Antibody substitutions at the surface of a RelE/StbE family toxin

The antibody covered a surface made of the target's amino terminus, one face of a helix, and neighbouring loops, where exposed hydrophobic side chains lay among lysines and aspartates. The target was a RelE/StbE family mRNA interferase toxin from a type II toxin-antitoxin system of Candidatus Methanofastidiosa. All structures and binding effects described here were computed, and none was measured in a laboratory.

Target sequence: MYQIDIPSSCKKDIKNADTESKKRLKKVITFLMDDPYNGKPLRYELKGIWSIRVGKYRLTYEIIDNIVRLRSFRLRKKVYDMKY

Starting antibody Fv: VH: EVQLQESGPSLVKPSQTLSLTCSVTGDSISRGYWSWIRKFPGNKLEYMGYIFGNGRAYYHPSLKSRISITRDTSKNQYYLQLNSVTTEDTATYYCARNAGDYWGQGTSVTVSS VL: DIVLTQSPATLSVTPGDSVSLSCRASQSVDFRLHWYQQKSHESPRLLIKYADTRDSGIPSRFSGSGSGTDFTLSINSVETEDFGMYFCQQRKTNNPTFGGGTKLEIK

Here is the predicted structure of the unmutated complex.
């Protein structure tokens, strides 16, 4: 099974989340230990980074050998209203 | 759809090496991890070990001295070798995606003189 | 190793009955417990993953519950195709283990 690595920067993101989102995240992390390739691979400058939705949050991570390294756990961005 | 198929001998003599092949279709074995599981007479299931697509393997501690799991990504196959078999290794052998998400049909192996 | 104890060993029921199968772990596995069905002459089939989540294509009469050490598989209104063996599996460690199974048979 894959091992999960949570760097300090990502731990801070997680601490800032609400209790329900942390509970959802715990389930998603366990799912990634079995199958990290169920997320969406990101492209271009983010090649090698994966993304998966966790409620109102987005979790990003890398797959390095048998390690899933979390990168960020942040609110999904709104569609950006730009005035030009 | 992911499909797994075991192949190999159905009869092996004691002290010989059991060699099995798992052929995988519908997914690349270069991703995830891939298991061997066996079922003894009497319905006891035992997880034997697994291999990552990069070739790193993990084995059940009770088998570590005589088990080897390898793979060939170009053939999309992975393999079990179990050395020095005894009649206690008589079982149905399954290959499986991850720890049991999809299973092969199983192959019955008898260890007998 | 984490020992999983399934009970009862055999459960005899009539089609239409509702049943519960027990799996108890020797130590906490949190929610990393899965349930499998194996019919005669078939391979195991994943039914329930992560204690309570049905796998794709599994009928809604199957449900799972529990966390930590005590887990239940429930079958509401057993159908004739449901008879066979049921196994629980923990995936908390790199050495997954299975329960001894429960045989569901026609009364």
């Amino acid at each position: 099974m894959y091992q999960i690595d949570i760097p300090s920067s990502c731990k801070k993101d997680i601490k800032n989340a609400d209790t329900e989102s942390k509970k959802r995240l715990k389930k998603v992390i366990t799912f990634l230990m079995d199958d990290p390739y169920n997320g969406k691979p990101l492209r271009y400058e983010l090649k090698g980074i994966w993304s998966i939705r966790v409620g109102k949050y987005r979790l990003t991570y890398e797959i390095i050998d048998n390690i899933v390294r979390l990168r960020s756990f942040r609110l999904r961005k709104k569609v950006y209203d730009m005035k030009y | 759809e992911v499909q797994l198929q075991e192949s190999g001998p159905s009869l092996v003599k004691p002290s010989q090496t059991l060699s099995l092949t798992c052929s995988v279709t519908g997914d690349s074995i270069s991703r995830g991890y891939w298991s061997w599981i066996r079922k003894f007479p009497g319905n006891k299931l035992e997880y034997m070990g697994y291999i990552f697509g990069n070739g790193r393997a993990y084995y059940h501690p009770s088998l570590k001295s005589r088990i080897s799991i390898t793979r060939d990504t170009s053939k999309n196959q992975y393999y079990l070798q179990l050395n020095s078999v005894t009649t206690e290794d008589t079982a149905t052998y399954y290959c499986a995606r991850n720890a049991g998400d999809y299973w092969g049909q199983g192959t019955s192996v008898t260890v007998s003189s | 190793d984490i020992v999983l104890t399934q009970s009862p060993a055999t459960l005899s029921v009539t089609p239409g009955d509702s049943v519960s199968l027990s799996c108890r772990a020797s130590q906490s596995v949190d929610f990393r417990l899965h349930w499998y069905q194996q019919k005669s002459h078939e391979s195991p089939r994943l039914l329930i993953k992560y204690a309570d989540t049905r796998d794709s294509g599994i009928p809604s009469r199957f449900s799972g519950s529990g966390s930590g050490t005590d887990f239940t598989l429930s079958i509401n209104s057993v159908e004739t195709e449901d008879f066979g063996m049921y196994f629980c599996q923990q995936r908390k460690t790199n050495n997954p283990t299975f329960g001894g199974g429960t045989k569901l048979e026609i009364k």

Numbering runs sequentially along each chain, and residues without a heavy-chain or light-chain label belong to the target. Each variant was compared with the parent sequence, the best design up to that point.

1. Light-chain arginine 91, in CDR-L3, was changed to alanine. The arginine had lain against Met1 and formed a salt bridge with Asp34. The variant was predicted to bind better and became the parent sequence. The alanine only grazed Met1, but light-chain Arg32 took over the Asp34 salt bridge and gained hydrogen bonds to Thr30, while heavy-chain Arg97 lost its pairing with Asp35. Removing one arginine may have let the other settle into a more productive position.

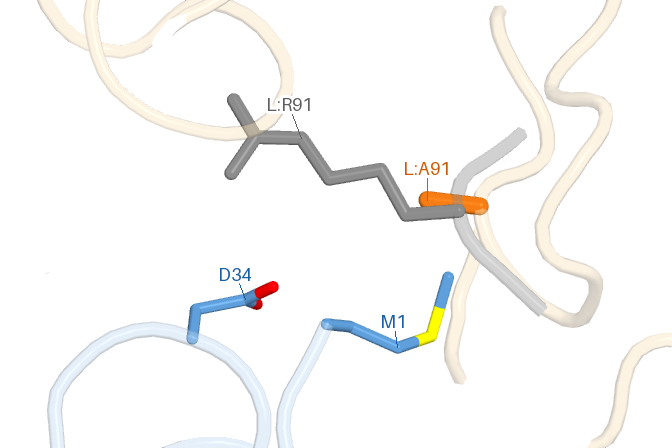
Light-chain arginine 91 to alanine near Met1 and Asp34, with the old side chain gray, the new one orange and target residues blue. Each close-up shows one of several predicted models, with close polar atoms joined by dashes; a bond that most other predictions lack is treated as absent in the text.

2. Light-chain aspartate 55, a CDR-L2 residue without lasting target contact, was changed to glutamate. Predicted binding was essentially unchanged, and the parent sequence stayed. The glutamate kept the same charge and did not engage the target either.

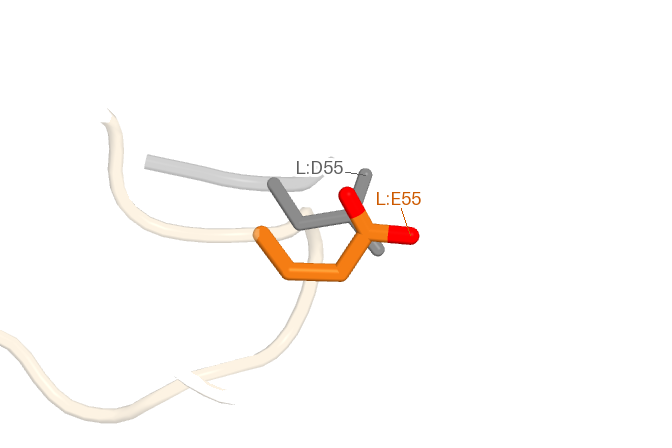
Light-chain aspartate 55 to glutamate, with no target residue near enough to draw.

3. This variant combined heavy-chain phenylalanine 52 to tyrosine, light-chain lysine 92 to histidine and light-chain asparagine 94 to glutamine. The CDR-H2 phenylalanine had rested on Met1, Tyr2 and Asn66; the other two had brushed Met1. Together they were predicted to improve binding and were carried forward. The tyrosine preserved the packing and added a hydrogen bond to the Met1 backbone, light-chain Gln94 reached lightly toward Gln3, and light-chain Asp30 paired with Lys26. The added hydrogen bond plausibly helped, although no substitution was isolated.

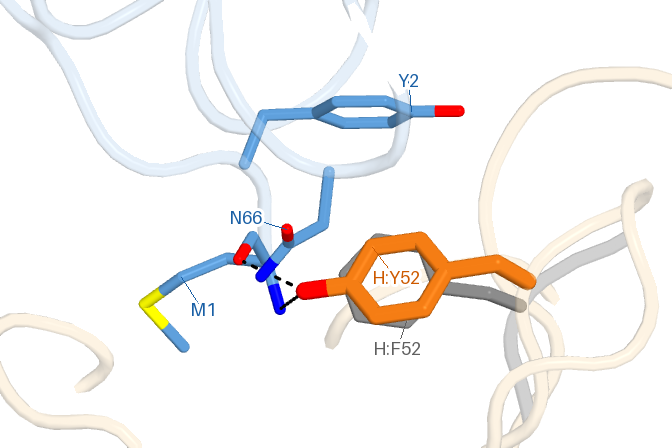
Heavy-chain phenylalanine 52 to tyrosine beside Met1, Tyr2 and Asn66.

4. Three light-chain substitutions faced the helix: aspartate 30 to glutamine, tyrosine 50 to threonine and aspartate 52 to glutamate. The aspartates had paired with Lys26 and Lys27 respectively, and the CDR-L2 tyrosine had covered Thr30 and Phe31 while hydrogen-bonding to Asp34. The variant was predicted to bind far worse. No reliable complex emerged, so blaming the lost ring or the altered acids would be conjecture.

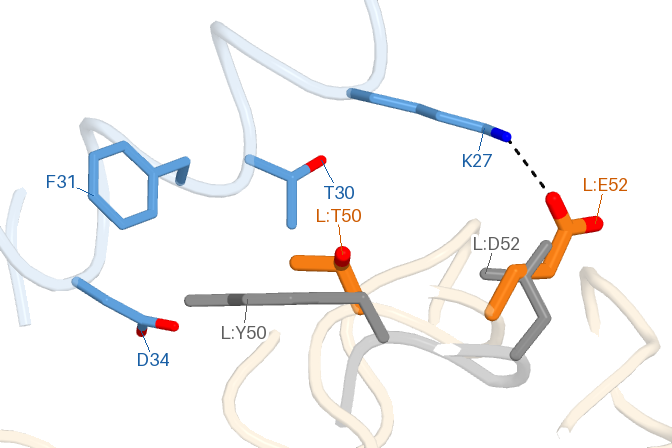
Light-chain tyrosine 50 to threonine and aspartate 52 to glutamate, with Lys27, Thr30, Phe31 and Asp34.

5. Heavy-chain tyrosine 33 to threonine and asparagine 98 to glutamine accompanied light-chain tyrosine 50 to phenylalanine. Both tyrosines had hydrogen-bonded to Asp34, which the asparagine skimmed, and the heavy-chain ring had also packed against Met1, Tyr2 and Asp34. The combination was predicted to impair binding severely, leaving the antibody's placement uncertain. Removing both tyrosine hydroxyls and a ring at once may have left this region poorly supported.

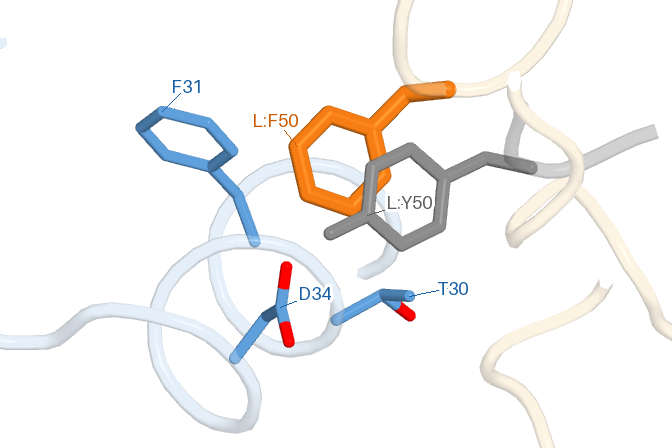
Light-chain tyrosine 50 to phenylalanine near Thr30, Phe31 and Asp34.

6. Heavy-chain tyrosine 52 to valine came with light-chain glutamine 94 to isoleucine and proline 96 to phenylalanine. The tyrosine had engaged Met1, Tyr2 and Asn66, whereas the CDR-L3 pair had touched the amino terminus only lightly. This variant was predicted to bind much worse and had no dependable pose. Valine was probably too short to replace the ring, though losing the proline could also have reshaped CDR-L3.

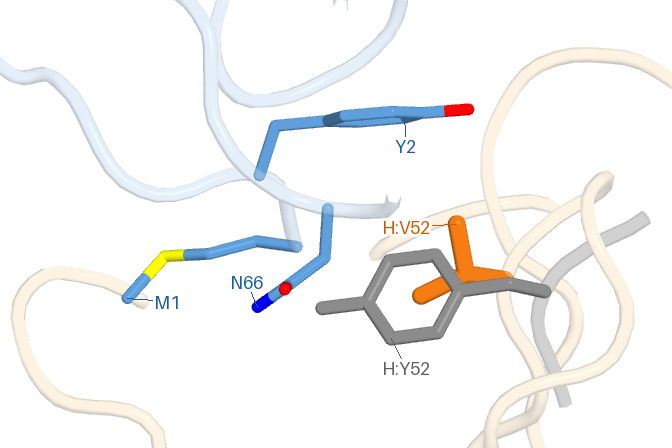
Heavy-chain tyrosine 52 to valine beside Met1, Tyr2 and Asn66.

7. Heavy-chain glycine 32 to leucine was joined by light-chain aspartate 30 to tyrosine and phenylalanine 31 to isoleucine. The CDR-H1 glycine had hydrogen-bonded through its backbone to Tyr2; the CDR-L1 pair had both contacted Lys26. The variant was predicted to bind better and became the parent sequence. The leucine kept the backbone bond and packed against Asp35, the tyrosine lay on Lys26 and Thr30, and the isoleucine on Lys27 and Thr30. Broader packing, possibly along the lysines' hydrocarbon stems, apparently outweighed the lost salt bridges to both lysines.

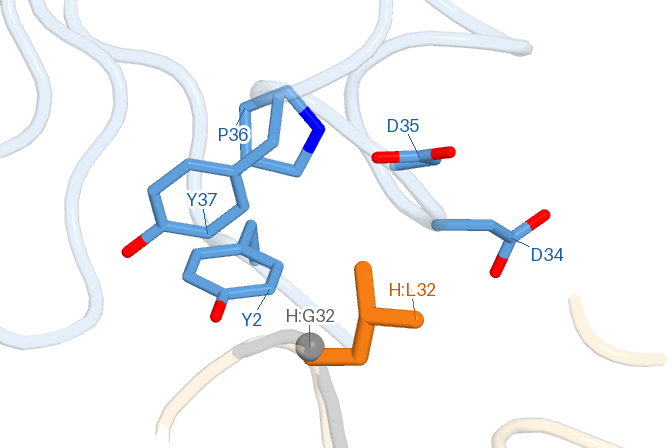
Heavy-chain glycine 32 to leucine among Tyr2, Asp34, Asp35, Pro36 and Tyr37.

8. Heavy-chain tyrosine 33 to phenylalanine and arginine 56 to lysine were combined with light-chain tyrosine 30 to aspartate. The first had touched Met1, Tyr2 and Asp34, the second had gripped Asp65 and Asn66, and the third had covered Lys26 and Thr30. The set was predicted to impair binding greatly. The phenylalanine kept its packing without the Asp34 hydrogen bond, the lysine merely brushed Asn66, and the aspartate traded packing for a Lys26 salt bridge. Any of these losses could have contributed.

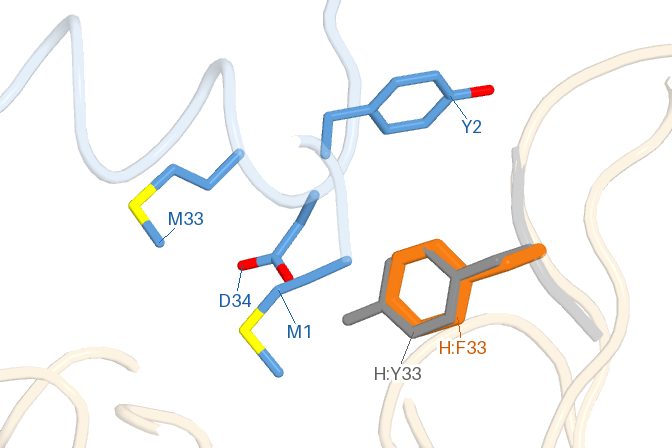
Heavy-chain tyrosine 33 to phenylalanine with Met1, Tyr2, Met33 and Asp34.

9. Light-chain tyrosine 50, which lay over Thr30 and Phe31 and hydrogen-bonded to Asp34, was changed to isoleucine. This single substitution was predicted to bind far worse. The isoleucine packed against Lys27, Thr30 and Phe31 but offered Asp34 no hydrogen bond, and light-chain Arg32 lost its Asp34 salt bridge too. New polar contacts to Lys27 did not compensate. The tyrosine seemed to organize the interactions around Asp34 as well as cover the helix.

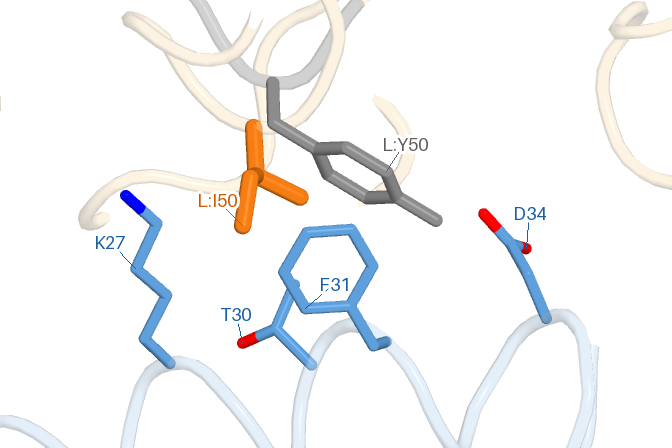
Light-chain tyrosine 50 to isoleucine facing Lys27, Thr30, Phe31 and Asp34.

10. Heavy-chain tyrosine 33, packed against Met1 and Tyr2 and hydrogen-bonded to Asp34, was changed to lysine. The variant was predicted to bind much worse, with no trustworthy placement on the target. Although lysine could in principle pair with Asp34, a flexible charged chain was probably a poor replacement for the flat ring.

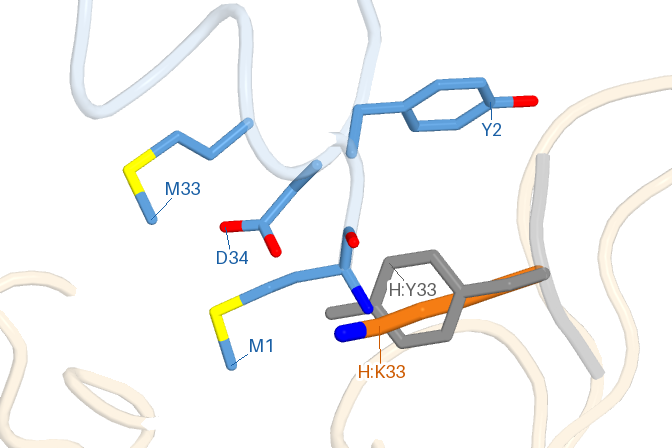
Heavy-chain tyrosine 33 to lysine, superimposed on the parent pose, with Met1, Tyr2, Met33 and Asp34.

11. Heavy-chain tyrosine 33 to phenylalanine was next made alone, at the same contact with Met1, Tyr2 and Asp34. It was predicted to bind about equally well, and the parent sequence stayed. The ring packed against all three without the hydrogen bond, suggesting that it mattered more than the hydroxyl. The decline in variant 8 therefore probably involved the other substitutions.

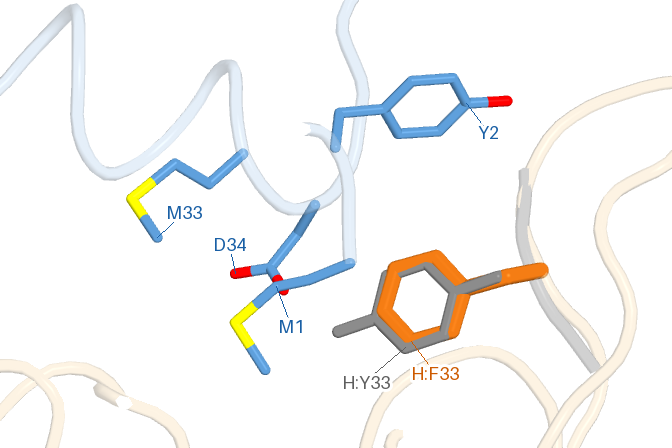
Heavy-chain tyrosine 33 to phenylalanine beside Met1, Tyr2, Met33 and Asp34.

12. Light-chain tyrosine 30, resting on Lys26 and Thr30, was changed to isoleucine. This was predicted to impair binding. The isoleucine made no persistent target contact, and heavy-chain Arg56 lost its packing against Asp65. Hydrophobicity alone seemed insufficient here; the shorter, branched side chain apparently lacked the reach.

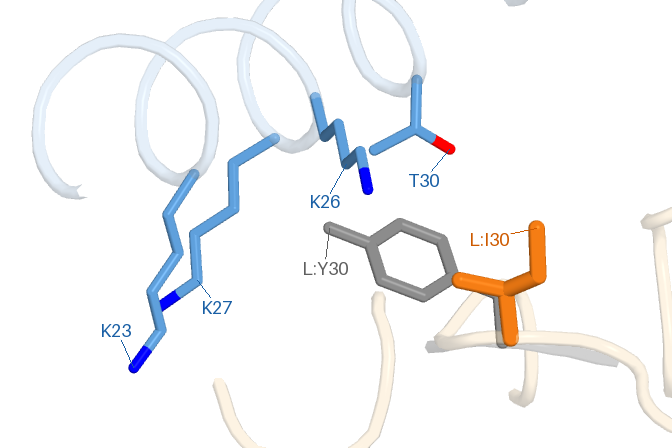
Light-chain tyrosine 30 to isoleucine opposite Lys23, Lys26, Lys27 and Thr30.

13. Heavy-chain arginine 56 to tyrosine was made with light-chain arginine 32 to proline and tyrosine 50 to methionine. The heavy-chain arginine had held Asp65 and Asn66; the light-chain pair had bonded to Asp34 and covered Thr30, Phe31 and Met33 between them. The variant was predicted to bind far worse. Its pose was unresolved, plausibly because both acidic patches lost partners simultaneously.

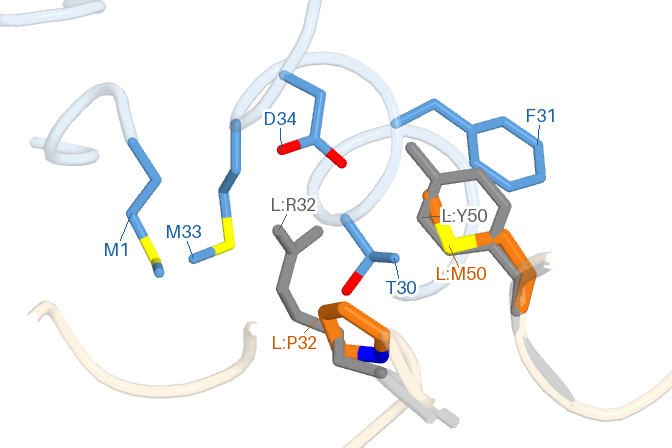
Light-chain arginine 32 to proline and tyrosine 50 to methionine, superimposed on the parent pose, near Thr30, Phe31, Met33 and Asp34.

14. Heavy-chain leucine 32 to glycine and tyrosine 52 to phenylalanine were combined with light-chain tyrosine 30 to isoleucine. These residues had contacted, respectively, Tyr2 and Asp35, the amino terminus and Asn66, and Lys26 and Thr30. The variant was predicted to bind worse. The Asp35 packing, the tyrosine's bond to Met1 and the light-chain ring's helix contacts disappeared. Because the isoleucine alone had a broadly similar effect, the cost of the two reversions remained unclear.

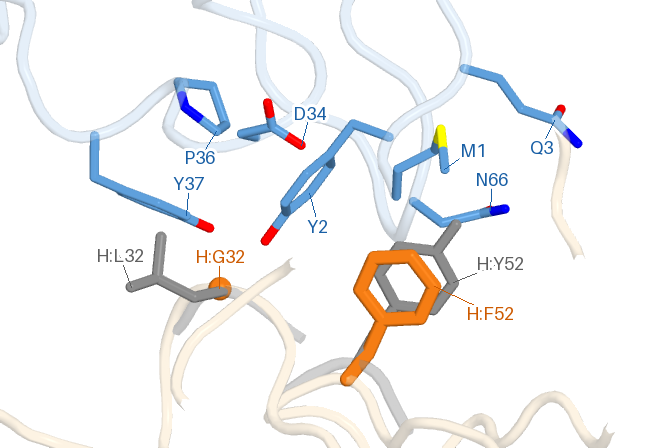
Heavy-chain tyrosine 52 to phenylalanine and leucine 32 to glycine, with Met1, Tyr2, Asp34 and Asn66.

15. Heavy-chain tyrosine 33 to threonine and tyrosine 50 to asparagine came with light-chain arginine 32 to tyrosine. Both tyrosines had contacted Met1, and the arginine had engaged Thr30, Met33 and Asp34. Together they were predicted to impair binding severely. The antibody adopted a different pose, with the threonine hydrogen-bonded to Tyr2, the asparagine out of contact and the new tyrosine against Gln3 and Ile4. Too little of the original anchoring seemed to remain.

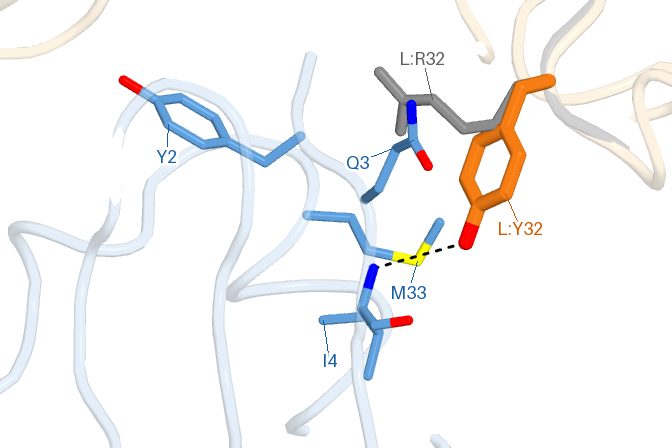
Light-chain arginine 32 to tyrosine near Tyr2, Gln3, Ile4 and Met33, with the parent superimposed on the variant's pose.

16. The light-chain substitutions were tyrosine 30 to phenylalanine, tyrosine 50 to glutamate and aspartate 52 to glutamate. The tyrosines had spanned the helix from Lys26 to Asp34, and the aspartate had grazed Lys27. The variant was predicted to bind much worse. The pose shifted, the phenylalanine only skimmed the helix, light-chain Glu50 retained just Thr30, and light-chain Glu52 lost contact. Placing a carboxylate near Asp34 may have been repulsive.

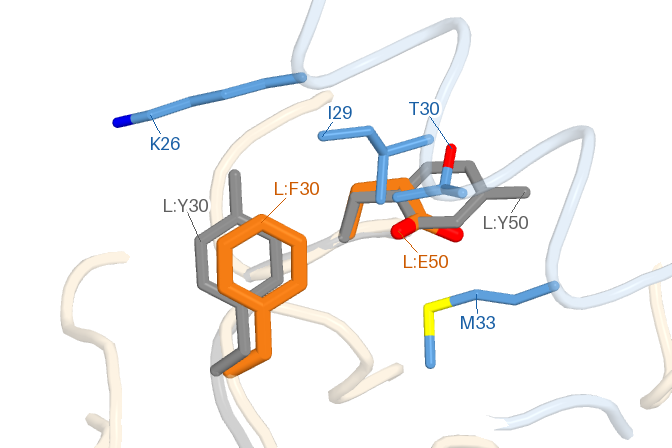
Light-chain tyrosine 50 to glutamate and tyrosine 30 to phenylalanine near Lys26, Ile29, Thr30 and Met33, with the parent superimposed on the variant's pose.

17. Heavy-chain tyrosine 52 to serine and arginine 56 to lysine accompanied light-chain arginine 32 to alanine. The heavy-chain pair had covered Met1, Tyr2, Asp65 and Asn66, and the light-chain arginine Thr30, Met33 and Asp34. The combination was predicted to impair binding greatly. In a different pose, the lysine paired with Asp65, but neither serine nor alanine held the target, probably because both were too small.

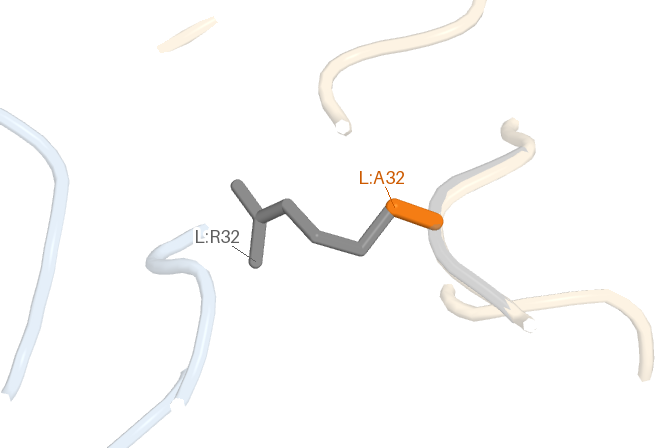
Light-chain arginine 32 to alanine, with the parent superimposed on the variant's pose and no target residue near enough to draw.

18. The heavy-chain substitutions were arginine 31 to lysine, leucine 32 to lysine and asparagine 98 to histidine. The arginine had lain on Tyr37, the leucine had contacted Tyr2 and Asp35, and the CDR-H3 asparagine had bonded to the Asp34 backbone. The variant was predicted to bind worse. Those contacts all survived, and the histidine added packing against Asp35, so the contacts did not explain the decline.

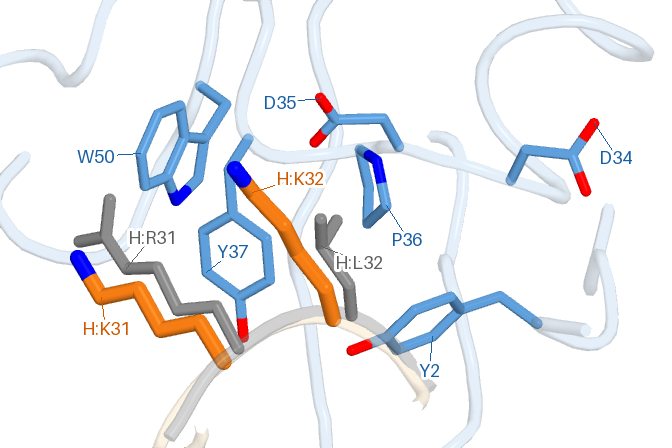
Heavy-chain leucine 32 to lysine and arginine 31 to lysine near Tyr2, Asp35, Tyr37 and Trp50.

The best design was variant 7, which had a confidently modelled interface and was predicted to bind far better than the starting antibody. It carried heavy-chain Leu32 and Tyr52, and light-chain Tyr30, Ile31, Ala91, His92 and Gln94.

Final sequence: VH: EVQLQESGPSLVKPSQTLSLTCSVTGDSISRLYWSWIRKFPGNKLEYMGYIYGNGRAYYHPSLKSRISITRDTSKNQYYLQLNSVTTEDTATYYCARNAGDYWGQGTSVTVSS VL: DIVLTQSPATLSVTPGDSVSLSCRASQSVYIRLHWYQQKSHESPRLLIKYADTRDSGIPSRFSGSGSGTDFTLSINSVETEDFGMYFCQQAHTQNPTFGGGTKLEIK

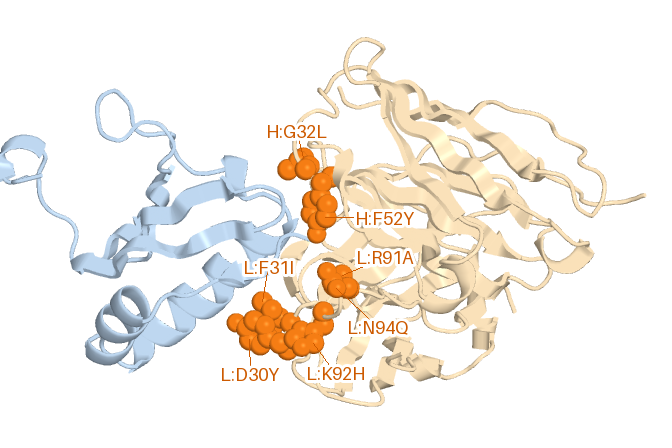
The final complex, with the target pale blue, the antibody pale orange and side chains differing from the start as orange spheres.

The predictions favored aromatic rings around Met1 and Tyr2: tyrosine or phenylalanine at heavy-chain 33 and, less firmly, tyrosine at heavy-chain 52. On the helix they favored tyrosine at light-chain 30, reaching Lys26 and Thr30, and especially at light-chain 50, covering Thr30 and Phe31 while bonding to Asp34. Arginines at light-chain 32 and heavy-chain 56 appeared suited to Asp34 and Asp65, although neither was replaced alone. Leucine at heavy-chain 32 and isoleucine at light-chain 31 added packing, but were favored only as part of a group.

The predictions disfavored lysine at heavy-chain 33, isoleucine at light-chain 30 or 50, and every combination that replaced light-chain Tyr50 or Arg32. They also preferred alanine to a second arginine near Asp34 at light-chain 91. Overall, they favored well-placed rings and a few well-supported charges over simply maximizing salt bridges.